The starting design is a nanobody modelled against a Mor transcription activator domain-containing protein from Betaproteobacteria. The structures and binding effects described here, however plausible, are computed and not measured.

Target: MMMTTENRKKQGPIRKSGPELLSHFCAVVADRLEKNGQTAKQASEIALGIMEYLRKEFGGQNVYFPMGITQSNEAKAIEILDKFYAGTTVQDLAYEYQYSIQWVYRIIADERARRRQEREEDKEAKRAKEHERWSRENY

Starting nanobody: QLQLVESGGGLVQAGGSMRLSCAASRNIIDDAIGWHRQAPGKQRELVAKIADDRTYYADSVKGRFTISRDNTKNTVYLQMNSLKVEDTAVYYCAADDPSELREYWGQGTQVTVSS

The predicted pose of the binder on its target:
């Protein structure tokens, strides 16, 4: 099925029930194990064991999955903040990047803080050069 | 907790000017502050935003509206020049608070542009 940009926006965020999410994790684990040389039977048995462990240990809890694990996270943060400055809403950014709204706010806040720190370091360097020039001129 | 209070709205003739103010209950230097508007029967739209040293304007208001911030007064302004009848709306001030990762809204102020 061909997915257009318009179709992705109309579908909105994907929601999975707890059982659907665990089933998806199980399928992903099994697929990775098969690609790494396990038989389909071994892969399925291992994946089901992992899923049962997760149900037993974390069932009934609210669990947050952090989303900043890709090697391109710095580039995405710059892009997200630039779009935010250009008027894109946080809701639209969350949809576009498939992030939670809370995660988009965190990305924006962190990147803004990083840019503020760079400006302060630049101001300190400029003042130090001005003070050094003044000192030379008045000695 | 942040409270935002808009003021400065009213009736103005087309071609005229008006300045809106958004007074905040605390320092807003780290917040992203936007002016939104909602005309009758229309969706609310962002018209101007100021964050850090950056500004944004919707195409419909570029060159006519100017957003600015006075950090000593915890106030953001929207200077509106060359007003048109289609600028008639309720104007809302909104802040994105990075420390609480949420946004706050004022109650709005009516701007009416008569032909």
């Amino acid at each position: 099925m061909m997915m257009t940009t318009e179709n992705r926006k109309k579908q909105g965020p994907i929601r999975k029930s707890g059982p659907e999410l665990l089933s998806h994790f199980c399928a992903v684990v099994a697929d990775r194990l098969e690609k790494n040389g396990q038989t389909a039977k071994q892969a399925s048995e291992i994946a089901l064991g992992i899923m049962e462990y997760l149900r037993k240990e974390f069932g009934g809890q609210n669990v947050y999955f952090p989303m900043g694990i890709t090697q391109s996270n710095e580039a995405k943060a710059i892009e997200i903040l630039d779009k935010f400055y250009a008027g894109t809403t946080v809701q639209d950014l969350a949809y576009e990047y498939q992030y939670s709204i809370q995660w988009v706010y965190r990305i924006i806040a962190d990147e803004r803080a990083r840019r503020r720190q760079e400006r302060e370091e630049d101001k300190e360097a400029k003042r130090a050069k001005e003070h050094e020039r003044w000192s030379r001129e008045n000695y | 907790q942040l409270q935002l209070v808009e003021s400065g709205g009213g009736l103005v003739q087309a071609g005229g000017s008006m300045r809106l103010s958004c007074a905040a209950s605390r320092n807003i230097i780290d917040d992203a502050i936007g002016w939104h508007r909602q005309a009758p029967g229309k969706q609310r739209e962002l018209v101007a935003k100021i964050a850090d040293d950056r500004t944004y304007y919707a195409d419909s208001v570029k060159g006519r509206f100017t957003i600015s911030r006075d950090n000593t007064k915890n106030t953001v302004y929207l200077q509106m020049n060359s007003l048109k009848v289609e600028d008639t709306a309720v104007y809302y001030c909104a802040a994105d608070d990075p420390s609480e990762l949420r946004e706050y809204w004022g109650q709005g102020t009516q701007v009416t542009v008569s032909s």

Residues are numbered sequentially along each chain, without an antibody numbering scheme. The nanobody sits across a mostly helical surface. In CDR1, A32 touches target F84, while D30 makes a backbone hydrogen bond to target R112 and a salt bridge to target R116. In CDR2, A51, D52 and R54 gather around target Y85, and K49 hydrogen-bonds to the backbone of target F84. Binder Y56 and framework L46 meet the target loop at G87, and CDR3 rests D96 and L101 against target Y105.

## Mutant 1: D31P

D31P leaves predicted affinity about the same, so the starting design remains the parent. The CDR1 aspartate only grazes target R112, whereas the proline's backbone hydrogen-bonds to it. Binder K49 also settles against target F84, and binder L101 against target R106, but the added contacts bring no net benefit.

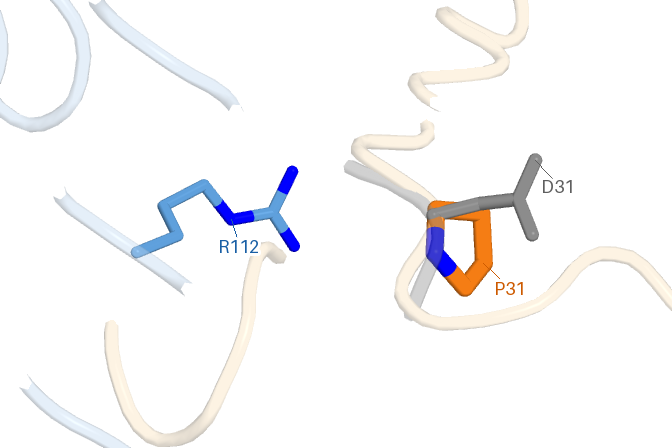
D31P beside target R112, with the old side chain gray, the new one orange and the target blue. These views use one predicted model apiece and draw its polar contacts as dashes; the text follows the consensus of the predictions, so the two can differ.

## Mutant 2: A51L

With A51L, predicted affinity rises, and this mutant becomes the parent. Alanine at this CDR2 position reaches only target Y85. Leucine, with a shift in pose, also meets target F84 and R112, and probably helps by burying more nonpolar surface against the aromatic rings.

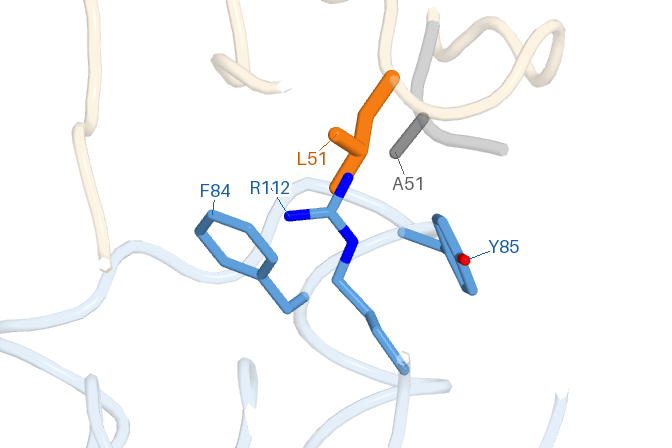
A51L with target F84, Y85 and R112.

## Mutant 3: R102H

R102H is a far poorer predicted binder than the parent. The CDR3 arginine only brushes target Y105, yet with histidine the complex cannot be modelled reliably. So slight a contact does not explain the loss.

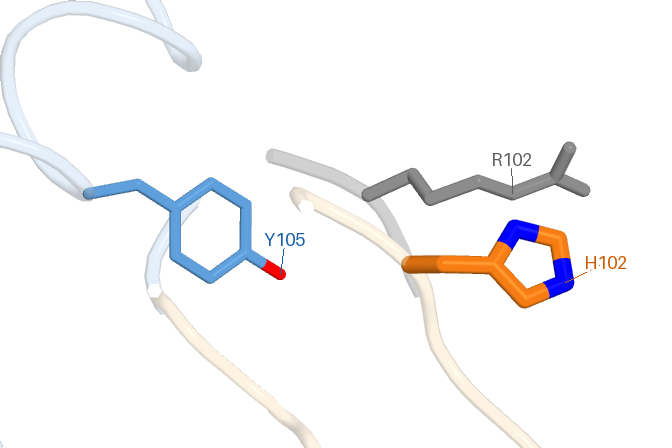
R102H with target Y105.

## Mutant 4: R54L

Predicted affinity falls sharply with R54L. In the parent, this CDR2 arginine lies against target Y85 and near the like charge of target R115. Leucine would remove that repulsion, but it yields no dependable pose, suggesting that arginine supplies something a shorter, nonpolar chain cannot.

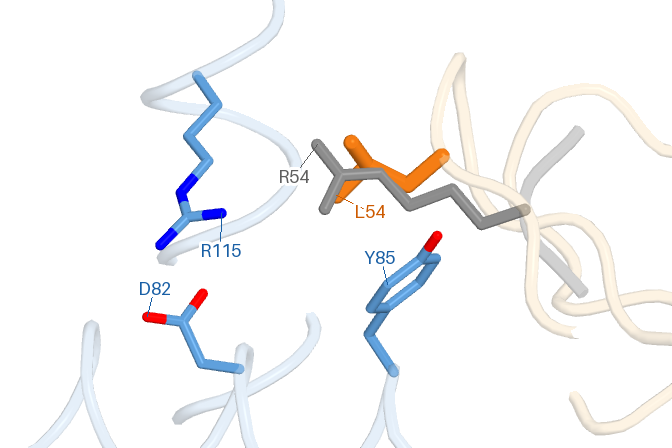
R54L with target D82, Y85 and R115.

## Mutant 5: R54D

R54D is computed to be strongly unfavorable. Aspartate could in principle pair with target R115, but no convincing complex emerges. Arginine's long reach along target Y85 may matter more than the nearby charge.

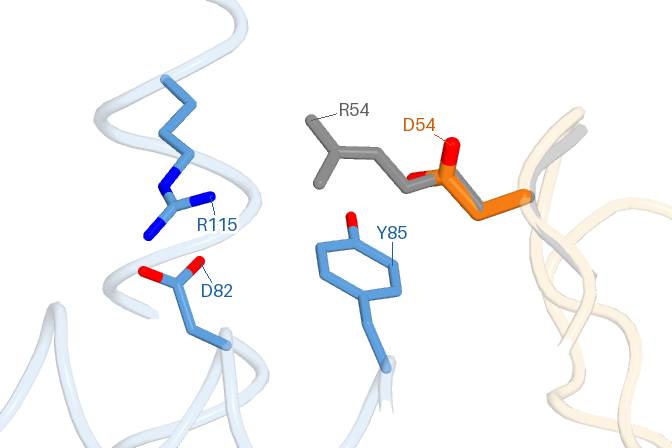
R54D laid onto the parent's pose, with target D82, Y85 and R115.

## Mutant 6: R54G

For R54G, predicted affinity is much lower. Glycine has no side chain to lay against target Y85 and may loosen the loop, and the binder's placement is uncertain. Nonpolar, acidic and minimal replacements all fare badly, so R54 stays.

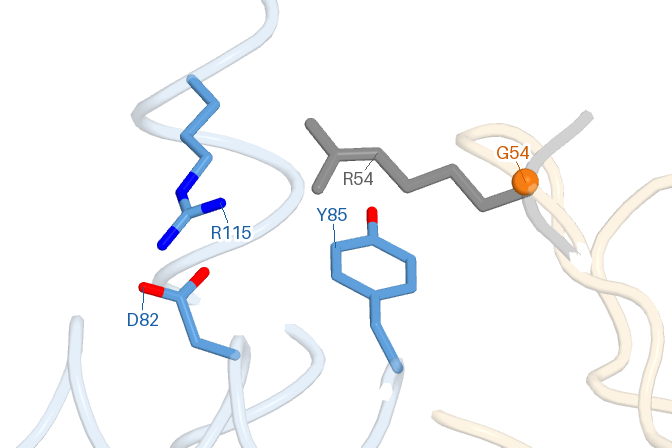
R54G laid onto the parent's pose, near target D82, Y85 and R115.

## Mutant 7: L51F

L51F is a poorer predicted binder. Phenylalanine keeps contact with target Y85 but trades target F84 and R112 for R115 as the pose shifts. Binder D52 loses its hydrogen bond and packing with target Y85 and its salt bridge to target R112, while binder R26 comes near the like charge of that arginine.

Binder I29 gains contact with target R119, and binder D30 pairs with target R116, apparently without compensating. The rigid ring may be too bulky for the space leucine fills.

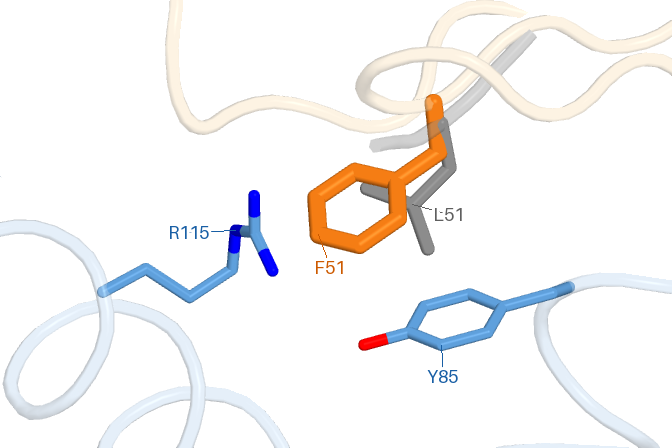
L51F with target Y85 and R115, the old binder laid onto the new pose.

## Mutant 8: Y56V

With Y56V, predicted affinity falls. The CDR2 tyrosine covers target A86 and G87, small residues that leave the backbone accessible to a flat ring. Valine gives no reliable pose and is perhaps too short to span this patch.

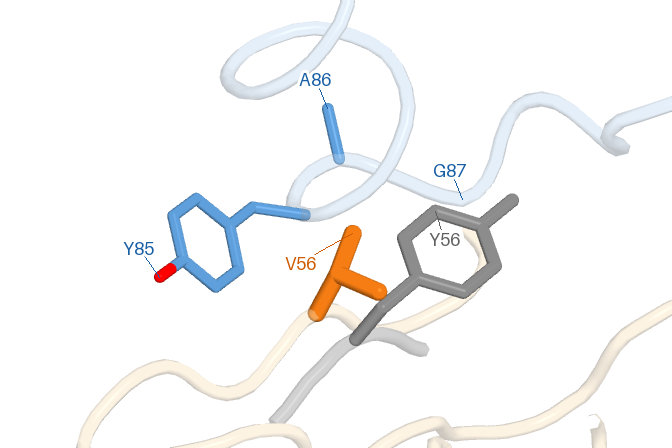
Y56V with target Y85, A86 and G87.

## Mutant 9: L51E

L51E is computed to be highly unfavorable. Leucine's contacts with target F84, Y85 and R112 give way to an ill-defined complex. Although glutamate might pair with the arginine, burying its charge beside aromatic rings probably costs too much.

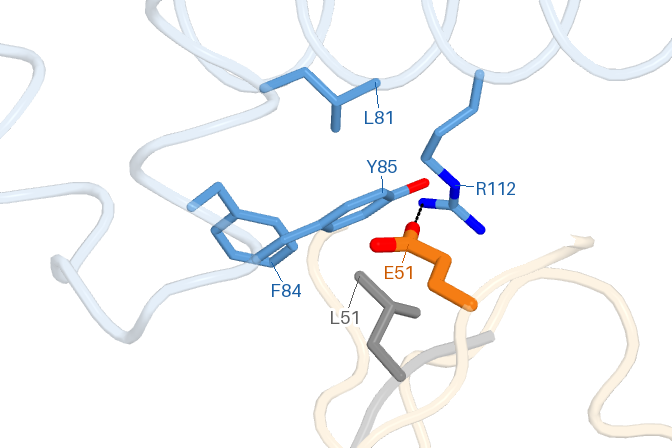
L51E with target L81, F84, Y85 and R112.

## Mutant 10: D52E

Predicted affinity falls steeply with D52E. The CDR2 aspartate touches and hydrogen-bonds to target Y85 while forming a salt bridge with target R112. Glutamate keeps the charge but finds no trustworthy pose, suggesting that an extra methylene puts the carboxylate out of register.

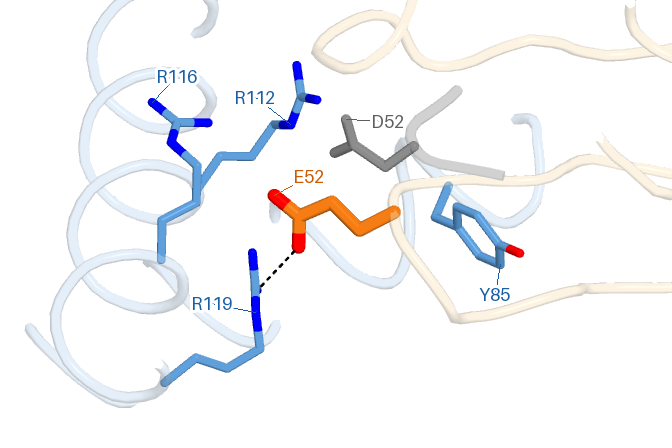
D52E with target Y85, R112, R116 and R119.

## Mutant 11: Y56H

Y56H has lower predicted affinity than the parent. Histidine is aromatic, but the model no longer places the binder with confidence. Its smaller, more polar ring may cover target A86 and G87 less well than tyrosine does.

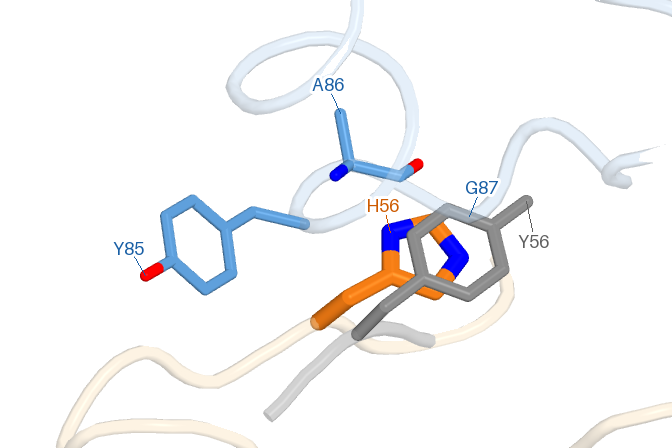
Y56H with target Y85, A86 and G87.

## Mutant 12: R102E

R102E is a much poorer predicted binder. Reversing the charge leaves the pose unresolved, as histidine does. The faint contact with target Y105 again offers no explanation, though arginine might support the shape of CDR3.

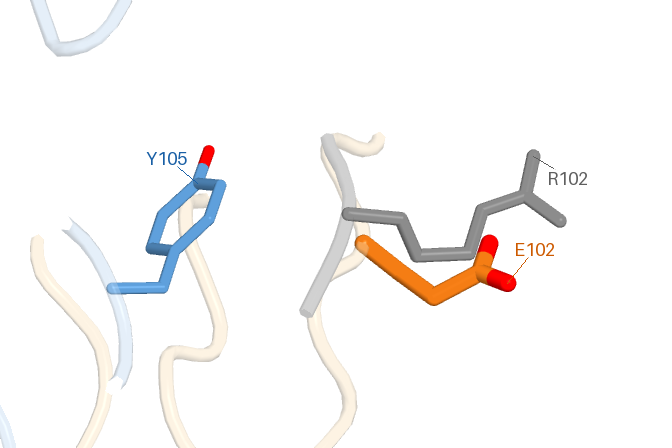
R102E with target Y105.

## Mutant 13: Y56I

With Y56I, predicted affinity is far lower. Isoleucine offers a nonpolar replacement for the ring over target A86 and G87, but no clear binding mode results. Taken with valine and histidine, this suggests a need for tyrosine's breadth and flatness together.

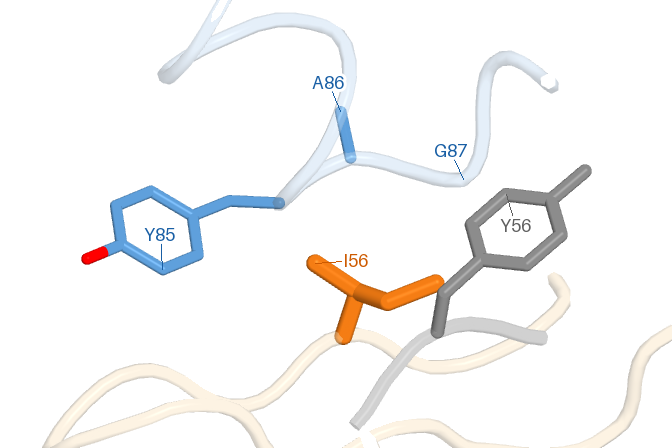
Y56I with target Y85, A86 and G87.

## Mutant 14: S99T

S99T is computed to be favorable, making A51L+S99T the parent. Neither serine nor threonine at this CDR3 position touches the target consistently, so contacts do not account for the gain. Threonine's branched side chain may restrict the loop usefully.

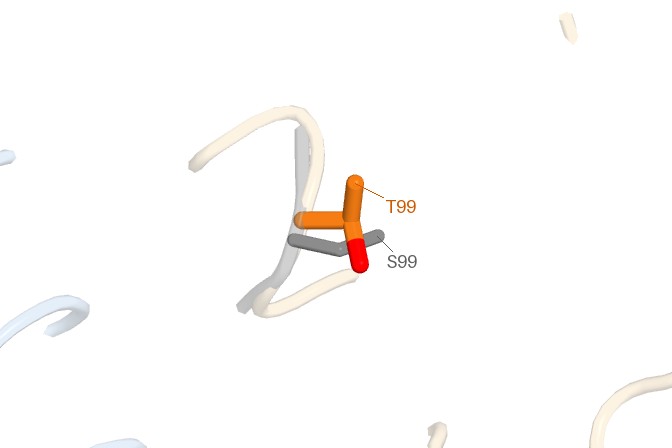
S99T, with no target residue close enough to be drawn.

## Mutant 15: P98F

Predicted affinity rises greatly with P98F, and the parent becomes A51L+S99T+P98F. The CDR3 proline only skims target Y105, A109 and R112. Phenylalanine nestles against these and also reaches target F84 and I108, probably filling a largely nonpolar hollow on the helical surface. In addition, binder K49 now rests on target F84, and binder E103 makes a backbone hydrogen bond to target Y105.

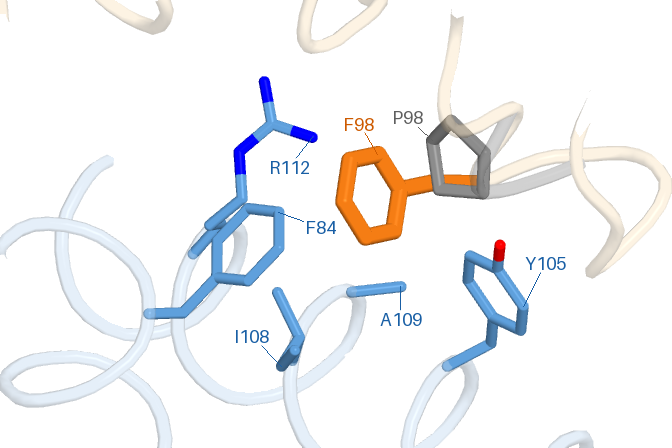
P98F with target F84, Y105, I108, A109 and R112.

## Mutant 16: A32V

A32V is computed to be unfavorable. Valine touches target F84 just as alanine does, but binder D30 loses its salt bridge to target R112. Contacts also lapse between binder K49 and target F84, and between binder L51 and target R112. The larger CDR1 side chain may hold its neighbors away from the surface.

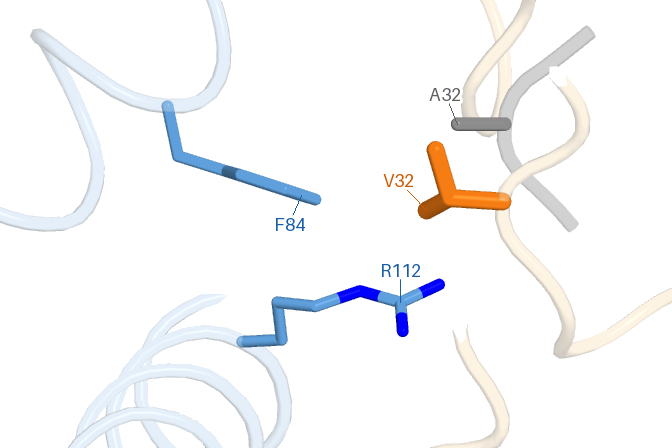
A32V with target F84 and R112.

## Mutant 17: K49Q

With K49Q, predicted affinity is essentially unchanged, and the parent keeps lysine. Glutamine preserves both the contact with target F84 and the hydrogen bond to its backbone. This CDR2 position seems to need a hydrogen-bond donor more than a charge.

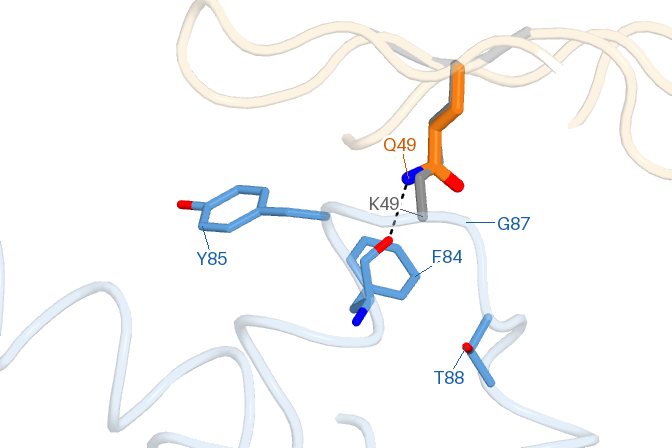
K49Q with target F84, Y85, G87 and T88.

## The resulting design

The best design is A51L+S99T+P98F, a far better predicted binder than the start, with a confidently modelled interface.

Final nanobody: QLQLVESGGGLVQAGGSMRLSCAASRNIIDDAIGWHRQAPGKQRELVAKILDDRTYYADSVKGRFTISRDNTKNTVYLQMNSLKVEDTAVYYCAADDFTELREYWGQGTQVTVSS

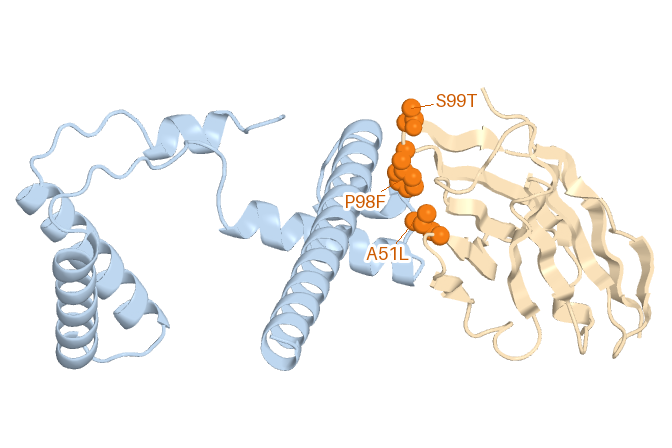
The whole final complex, with the target pale blue, the binder pale orange and the side chains that differ from the start as orange spheres.

The predictions favor fitted nonpolar packing around target F84. On the binder, that means phenylalanine at 98, reaching toward target Y105 and I108, leucine at 51, extending to target Y85, and a small alanine at 32. Around this center, binder D30 and D52 pair with target R112, binder R54 lies along target Y85, and binder Y56 covers target A86 and G87. Binder D96, L101 and E103 hold target Y105, and either lysine or glutamine serves at binder position 49.

The predictions also favor binder T99 and R102, although neither has much direct contact. They argue against extra bulk at binder positions 32 and 51, an acid at 51, a longer acid at 52, smaller side chains at 56, and replacing R54 merely because a like charge lies nearby.